Fitting a minibinder to a GNAT family N-acetyltransferase

A surface that mixes acidic, basic and nonpolar side chains is hard to match: a binder must repay the cost of stripping water from each polar group it covers, and a charge that suits one neighbour may repel the next. This site on a GNAT family N-acetyltransferase from Bacillaceae poses that problem for a 93-residue minibinder. All structures and binding outcomes here are computed predictions, and none comes from an experiment.

Target sequence: MKFIFLDFDVIKGEEIDLHLMKTVPGNKDKNWVPAYHFNISLSGLSKPIGKIDIRIGYNENLYYGGHIGYSVNEQYRGNHYAAKAVWLLRKVAHAHEMEKLFITCNPDNIASRKTCEYVGANLLEIVDVPKENEMYQRGEKEKCIYEWVCT

Starting binder: GLTEEERLEQKSEARNQAALARMKELVEEYREEDPENAEAYDEFIAVIEAAQSGEASYLEVDDAKMEAQDILFAAGQTEIASAFYYLARFDFN

Computed backbone of the complex, before any changes:
Amino acid sequence: MKFIFLDFDVIKGEEIDLHLMKTVPGNKDKNWVPAYHFNISLSGLSKPIGKIDIRIGYNENLYYGGHIGYSVNEQYRGNHYAAKAVWLLRKVAHAHEMEKLFITCNPDNIASRKTCEYVGANLLEIVDVPKENEMYQRGEKEKCIYEWVCT
Amino acid sequence: GLTEEERLEQKSEARNQAALARMKELVEEYREEDPENAEAYDEFIAVIEAAQSGEASYLEVDDAKMEAQDILFAAGQTEIASAFYYLARFDFN
């Protein structure tokens, strides 16, 4: 069955909205899964205050790299916007029948660990990244693996 | 001695610098594979190098990455442009 992107357009939240900016097709030969990329904005506005992405599917690299990546521009930090943006991605996860997914971060990235805790993700382990993984080559030698039951 | 906050910043900076080095290495390989888009790669590499020397921020590197990516998509180089989504992410402590 061929993967089909859905048009989420704008996912509205209470304080922030997610605006779909790009879809990235998967590539089976490279073991890449499809992904959606959103801008984060304050509710009712289109000016980006951050970015968030979600990868759809499962492979070994996603255990270490995670399904979700995000960043919030510095002047908007301290408002839990990253966590609120992650929470809104439940709509995307549900639409693609993903009941559980991984969110990962470097162990010393306190902000990201707090984001994971805020959305109720569970820390499964802190593990060494395999040497053959590209993350290892760029200096990410350990990861916190959070499992998020996003139902 | 260092505070805990200073220790975390040092670890994050070391990791970001390693990520810049690996990113530069990969983009140089893409440049060799796709010399038709050399200017886009060279402009991105210049920002990576500025960040390695502390003259550009990691956010500027991310912005330069997306700018190069847009140029590559517009030029029809979709495979390398898509690979850019898998280049390193930086810690923003």

Each design mutates the binder and is compared with the running best, initially the starting sequence.

What does Arg15Lys/Ala83Arg do? Binder Arg15, in helix 1, rests on target Asn106 and forms a salt bridge with Asp108, while Ala83, in helix 4, lies against target Trp32. The design ranks far worse, and the model finds no reliable placement for it. Shorter reach at position 15 or crowding at 83 could be responsible, but there are no contacts to judge by.

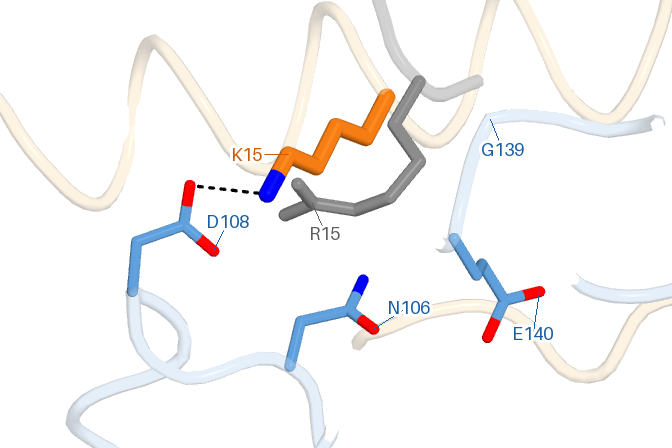
Arg15Lys, with the old side chain gray, the new one orange, and target Asn106, Asp108, Gly139 and Glu140 blue. Only one of the repeated predictions is pictured each time, with dashes for its possible hydrogen bonds; a bond that most other predictions lack is treated as absent in the text.

How does Met66Asp/Ala88Leu fare? Met66, in helix 3, grazes target Lys51, and loop residue Ala88 sits against target Arg138. Predicted affinity rises, and both mutations enter the running best. Asp66 forms salt bridges with target Lys22 and Lys51, whereas Leu88 has no lasting contact. Charge pairing is the likelier cause, though the mutations are not tested separately.

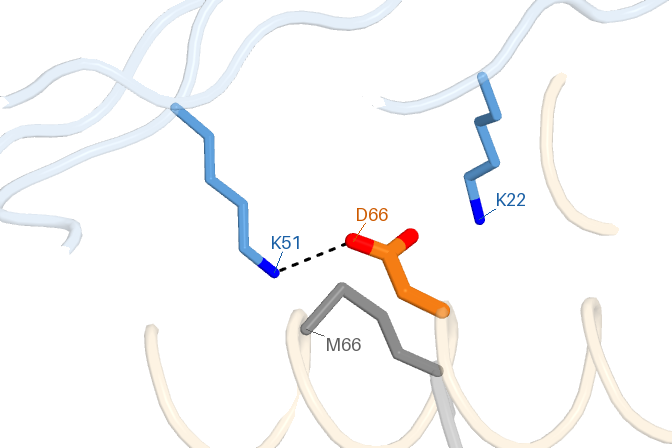
Met66Asp beside target Lys22 and Lys51.

What follows from Asp91Asn? In the binder's terminal loop, Asp91 hydrogen-bonds to target Asn106, Asn109 and Glu140 and pairs with Lys143. This design is expected to be a weaker binder. Asn91 only brushes target Asn106, Glu140 and Lys143. Since the amide is nearly the same size as the acid, the network probably depends on the carboxylate's charge and two acceptor oxygens.

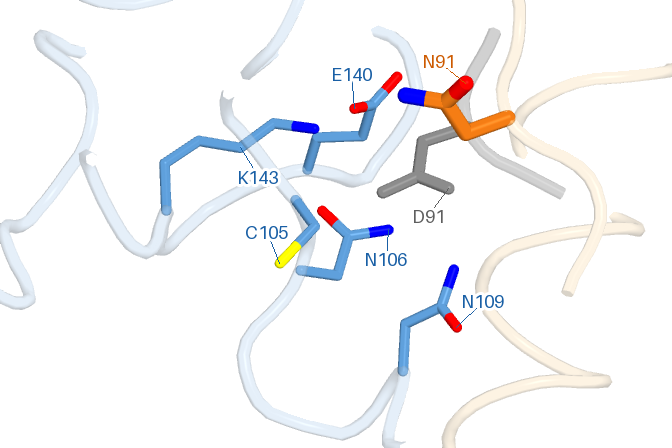
Asp91Asn among target Asn106, Asn109, Glu140 and Lys143.

Does Lys11Gln alter the prediction? Lys11, in helix 1, has only a glancing contact with target Asp108 in the running best. The ranking is about the same, and the mutation is not kept. Gln11 finds no steady partner, suggesting that this position contributes little.

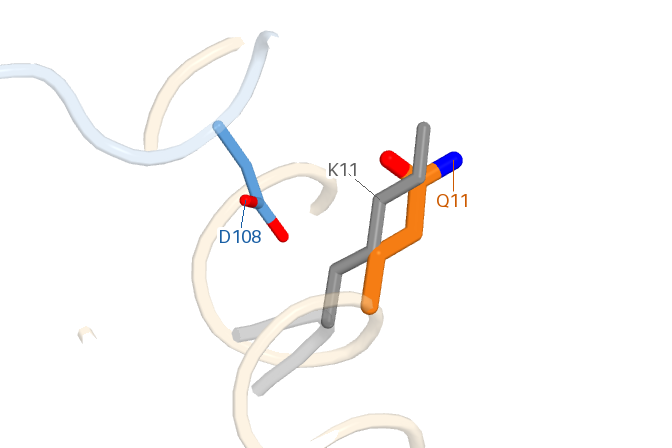
Lys11Gln near target Asp108.

What about Ser12His/Ala83Leu? Ser12, in helix 1, just reaches target Asp108, and Ala83 rests on target Trp32. The pair is expected to reduce affinity. His12 skims target Asp108 and Asn109, Leu83 stays on the tryptophan, and binder Asp91 loses a backbone hydrogen bond to target Asn106. Added bulk at either position may unsettle the terminal loop.

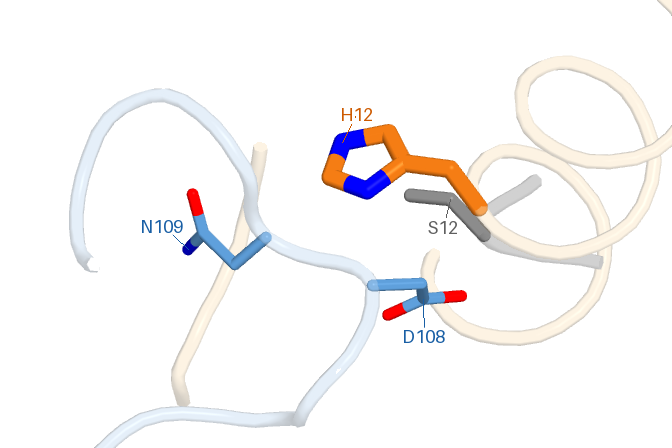
Ser12His near target Asp108 and Asn109.

Where does Arg15His/Leu26Ala rank? Arg15 touches target Asn106 and Gly139 and pairs with Asp108, while Leu26, further along helix 1, grazes target Glu134. It ranks worse. His15 hydrogen-bonds to target Asn106 but makes no salt bridge, and binder Arg22 loses its own bridge to target Glu134. The two missing ion pairs plausibly outweigh the contacts gained.

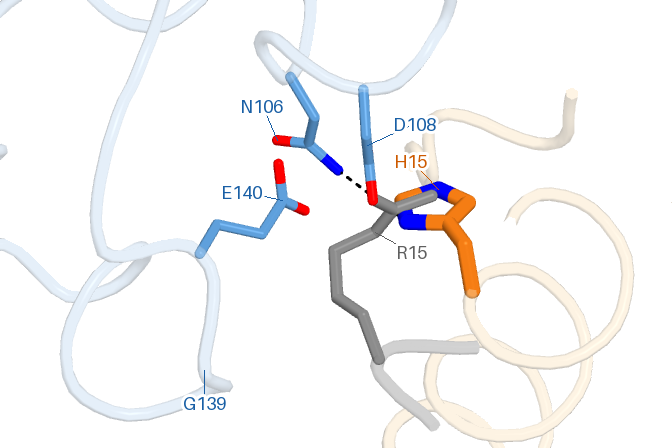
Arg15His with target Asn106, Asp108, Gly139 and Glu140.

What happens with Phe90Asp/Phe92Tyr in the terminal loop? Phe90 lies against target Arg138, and Phe92 brushes target Asn109. By the model, this design is far less likely to bind. Asp90 pairs with target Arg138 but sits near the like charge of Glu140, and Tyr92 scarcely reaches target Ser71. Binder Asp91 also loses backbone-mediated hydrogen bonds with target Asn106. Repulsion and lost aromatic packing may distort the loop.

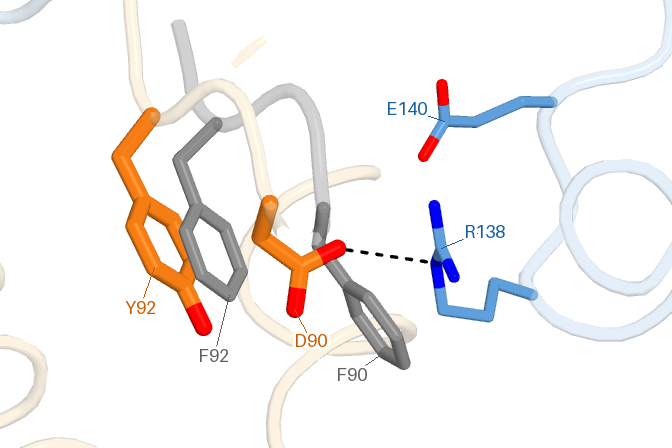
Phe90Asp/Phe92Tyr with target Arg138 and Glu140.

How does Tyr85Asp compare? Tyr85, in helix 4, covers target Val24, Ala35 and His37 and hydrogen-bonds to Asp53 and Arg55. The mutation is expected to enhance affinity and joins the running best. Asp85 still touches target Val24, hydrogen-bonds to His37 and forms a salt bridge with Arg55. A compact acid seems to suit these last two better than a broad ring does.

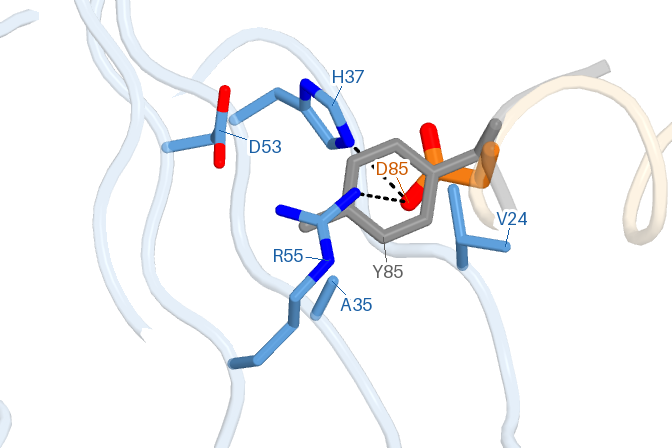
Tyr85Asp with target Val24, Ala35, His37, Asp53 and Arg55.

What is the effect of Ala19Arg/Phe73Gln? Ala19, in helix 1, lightly touches target Arg138, and Phe73, in helix 3, covers target Val24 and Pro25. Predicted affinity falls. Arg19 pairs with target Glu140 but approaches the positive Lys143, while Gln73 keeps only a faint contact with target Pro25. The new salt bridge probably cannot repay the repulsion and the lost nonpolar contact.

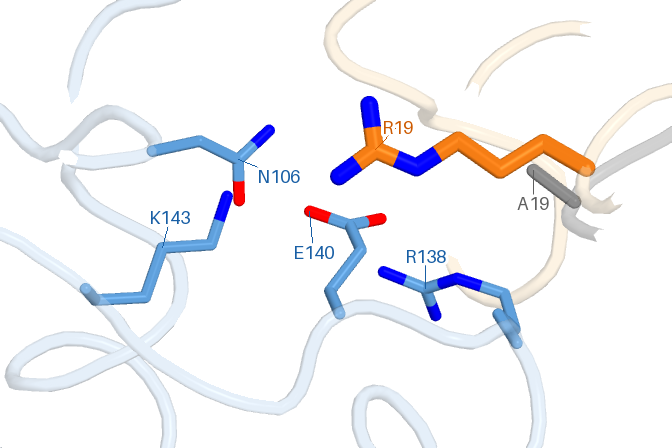
Ala19Arg near target Asn106, Arg138, Glu140 and Lys143.

And Leu59Gln/Tyr86His? Leu59, in helix 3, leans on target Asn73. Tyr86, in helix 4, contacts target Trp32 and Val33 and hydrogen-bonds to the latter's backbone. Predicted affinity is essentially unchanged, so the running best stands. Gln59 makes only marginal contacts, and His86 keeps target Trp32 but drops the hydrogen bond. That bond may be dispensable, or offset by new packing from helix 1.

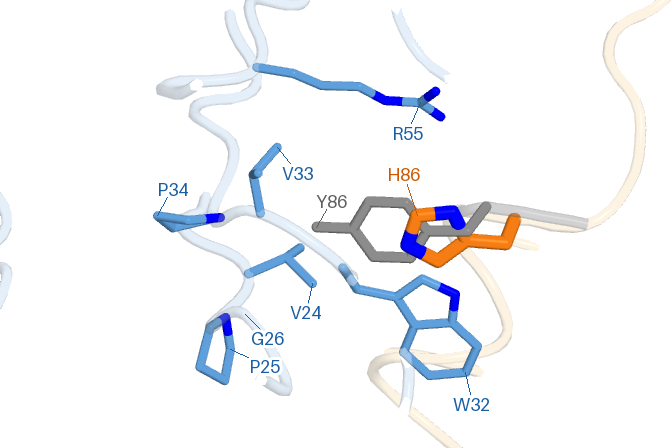
Tyr86His with target residues including Trp32, Val33 and Arg55.

What comes of Asn93His? The binder's terminal residue hydrogen-bonds to target Asp108 and rests on Asn109. The design ranks about level and is not carried forward. His93 retains only the contact with target Asn109. Hydrogen bonds at a chain end may be worth little because water competes for them.

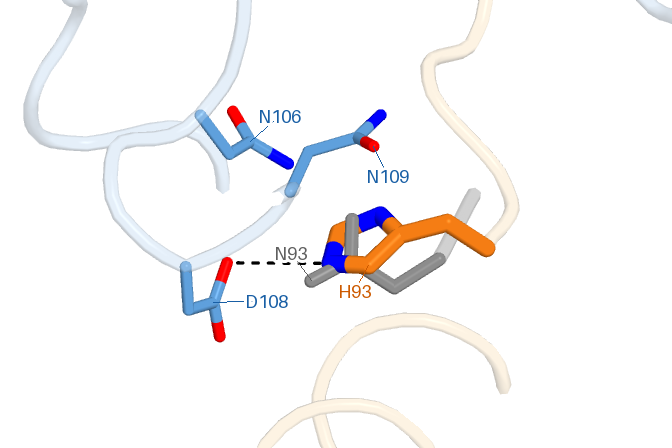
Asn93His near target Asn106, Asp108 and Asn109.

How does the model treat Phe73Tyr/Asp91Ala? Phe73 sits on target Val24 and Pro25, and Asp91 holds its network with target Asn106, Asn109, Glu140 and Lys143. The design is expected to be a far weaker binder, and its position on the target is uncertain. Given the result for Asp91Asn, removing the carboxylate is the likelier cause, although the added hydroxyl may contribute.

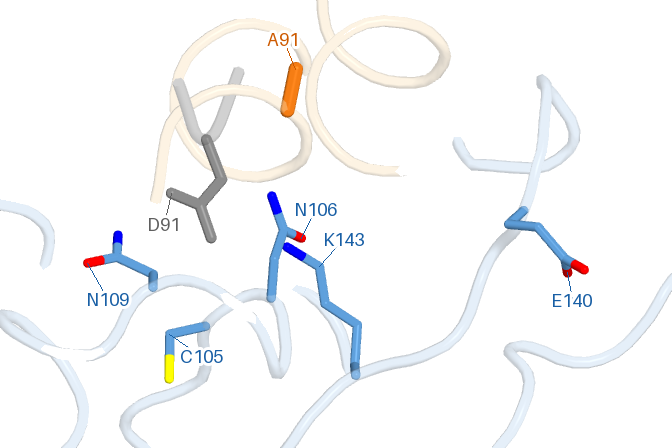
Asp91Ala among target Asn106, Asn109, Glu140 and Lys143.

What does Ala18Val/Leu59Gln bring? Ala18, in helix 1, hardly reaches target Arg138, and Leu59 rests on target Asn73. The design ranks better and becomes the running best. Val18 packs against target Arg138, and Gln59 now hydrogen-bonds to target Asn73. Either contact could help, but Gln59 made no such bond alongside His86, so its value may depend on context.

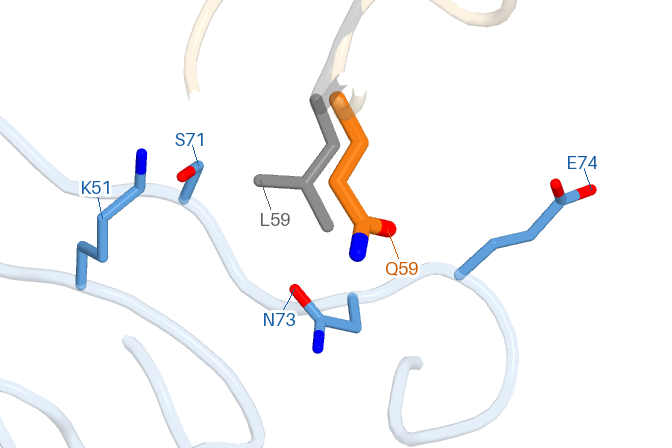
Leu59Gln with target Lys51, Ser71, Asn73 and Glu74.

Where does Gln59Phe/Arg89Thr lead? Gln59 bonds to target Asn73, while loop residue Arg89 pairs with target Asp53 and hydrogen-bonds to the backbone of Gly65 and Gly66. Predicted affinity falls. Phe59 touches target Asn73 without a hydrogen bond, Thr89 has no stable contact, and binder Asp85 loses its salt bridge. Arginine's long reach probably matters here, despite the nearby positive charge of target Arg55.

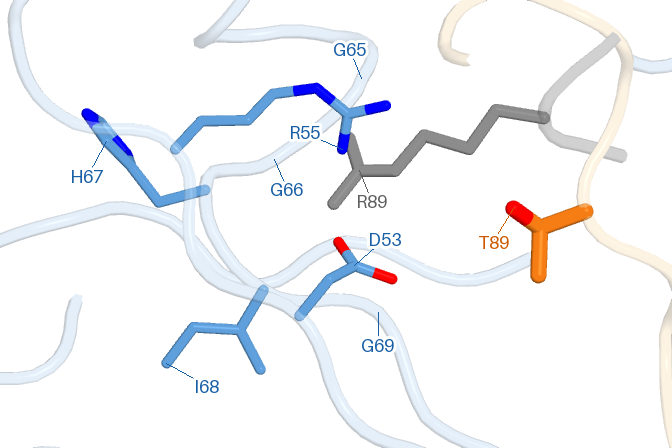
Arg89Thr with target residues including Asp53, Arg55, Gly65 and Gly66.

How does Arg15Ser/Phe90Asp turn out? Arg15 pairs with target Asp108 and lies along Asn106, Gly139 and Glu140, and Phe90 rests on target Arg138. Predicted affinity falls sharply, and the binder shifts on the target. Ser15 merely brushes target Arg138 and Glu140, and Asp90 again sits near that glutamate, now without a salt bridge. Lost anchoring and charge repulsion probably combine.

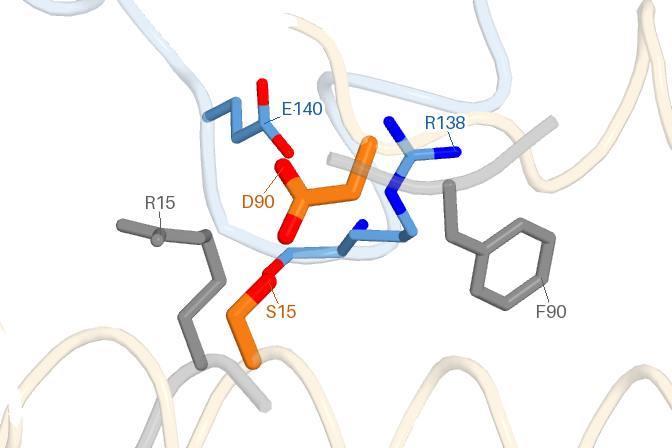
Arg15Ser/Phe90Asp near target Arg138 and Glu140, with the old binder laid onto the new pose.

The best design overall carries Ala18Val/Leu59Gln/Met66Asp/Tyr85Asp/Ala88Leu. It ranks far better than the start, and its interface is predicted with confidence.

Final binder: GLTEEERLEQKSEARNQVALARMKELVEEYREEDPENAEAYDEFIAVIEAAQSGEASYQEVDDAKDEAQDILFAAGQTEIASAFDYLLRFDFN

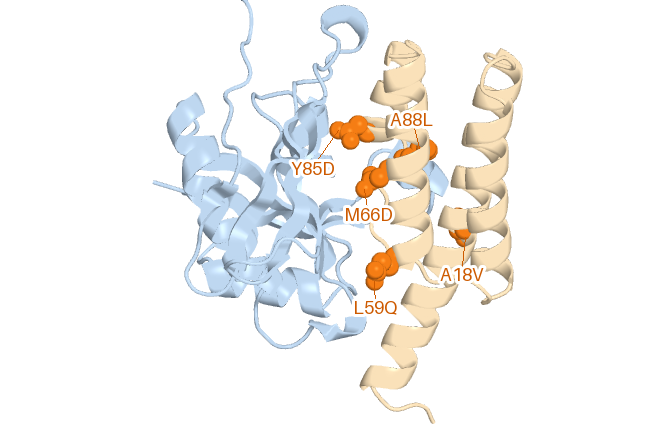
The final complex, with the target pale blue, the binder pale orange and the side chains that differ from the start as orange spheres.

The predictions favor binder acids facing the target's basic groups: Asp85 at Arg55, Asp91 at Lys143, and Asp66 at Lys22 and Lys51, within an acidic stretch of helix 3. The first two are supported by single mutations. With less certainty, because the evidence comes from pairs, they favor long arginines at binder positions 15 and 89, reaching target Asp108 and Asp53, and a hydrogen-bonding side chain at 59 for target Asn73.

They also favor nonpolar packing, with binder Val18 and Phe90 on target Arg138, Phe73 on target Val24, and a small Ala83 and an aromatic residue at 86 on target Trp32. Binder positions 11 and 93 appear tolerant. The changes to avoid, by the model, are neutralizing binder Asp91, shortening either arginine, and placing a charge where it meets a like charge as well as a partner, as binder Arg19 and Asp90 do.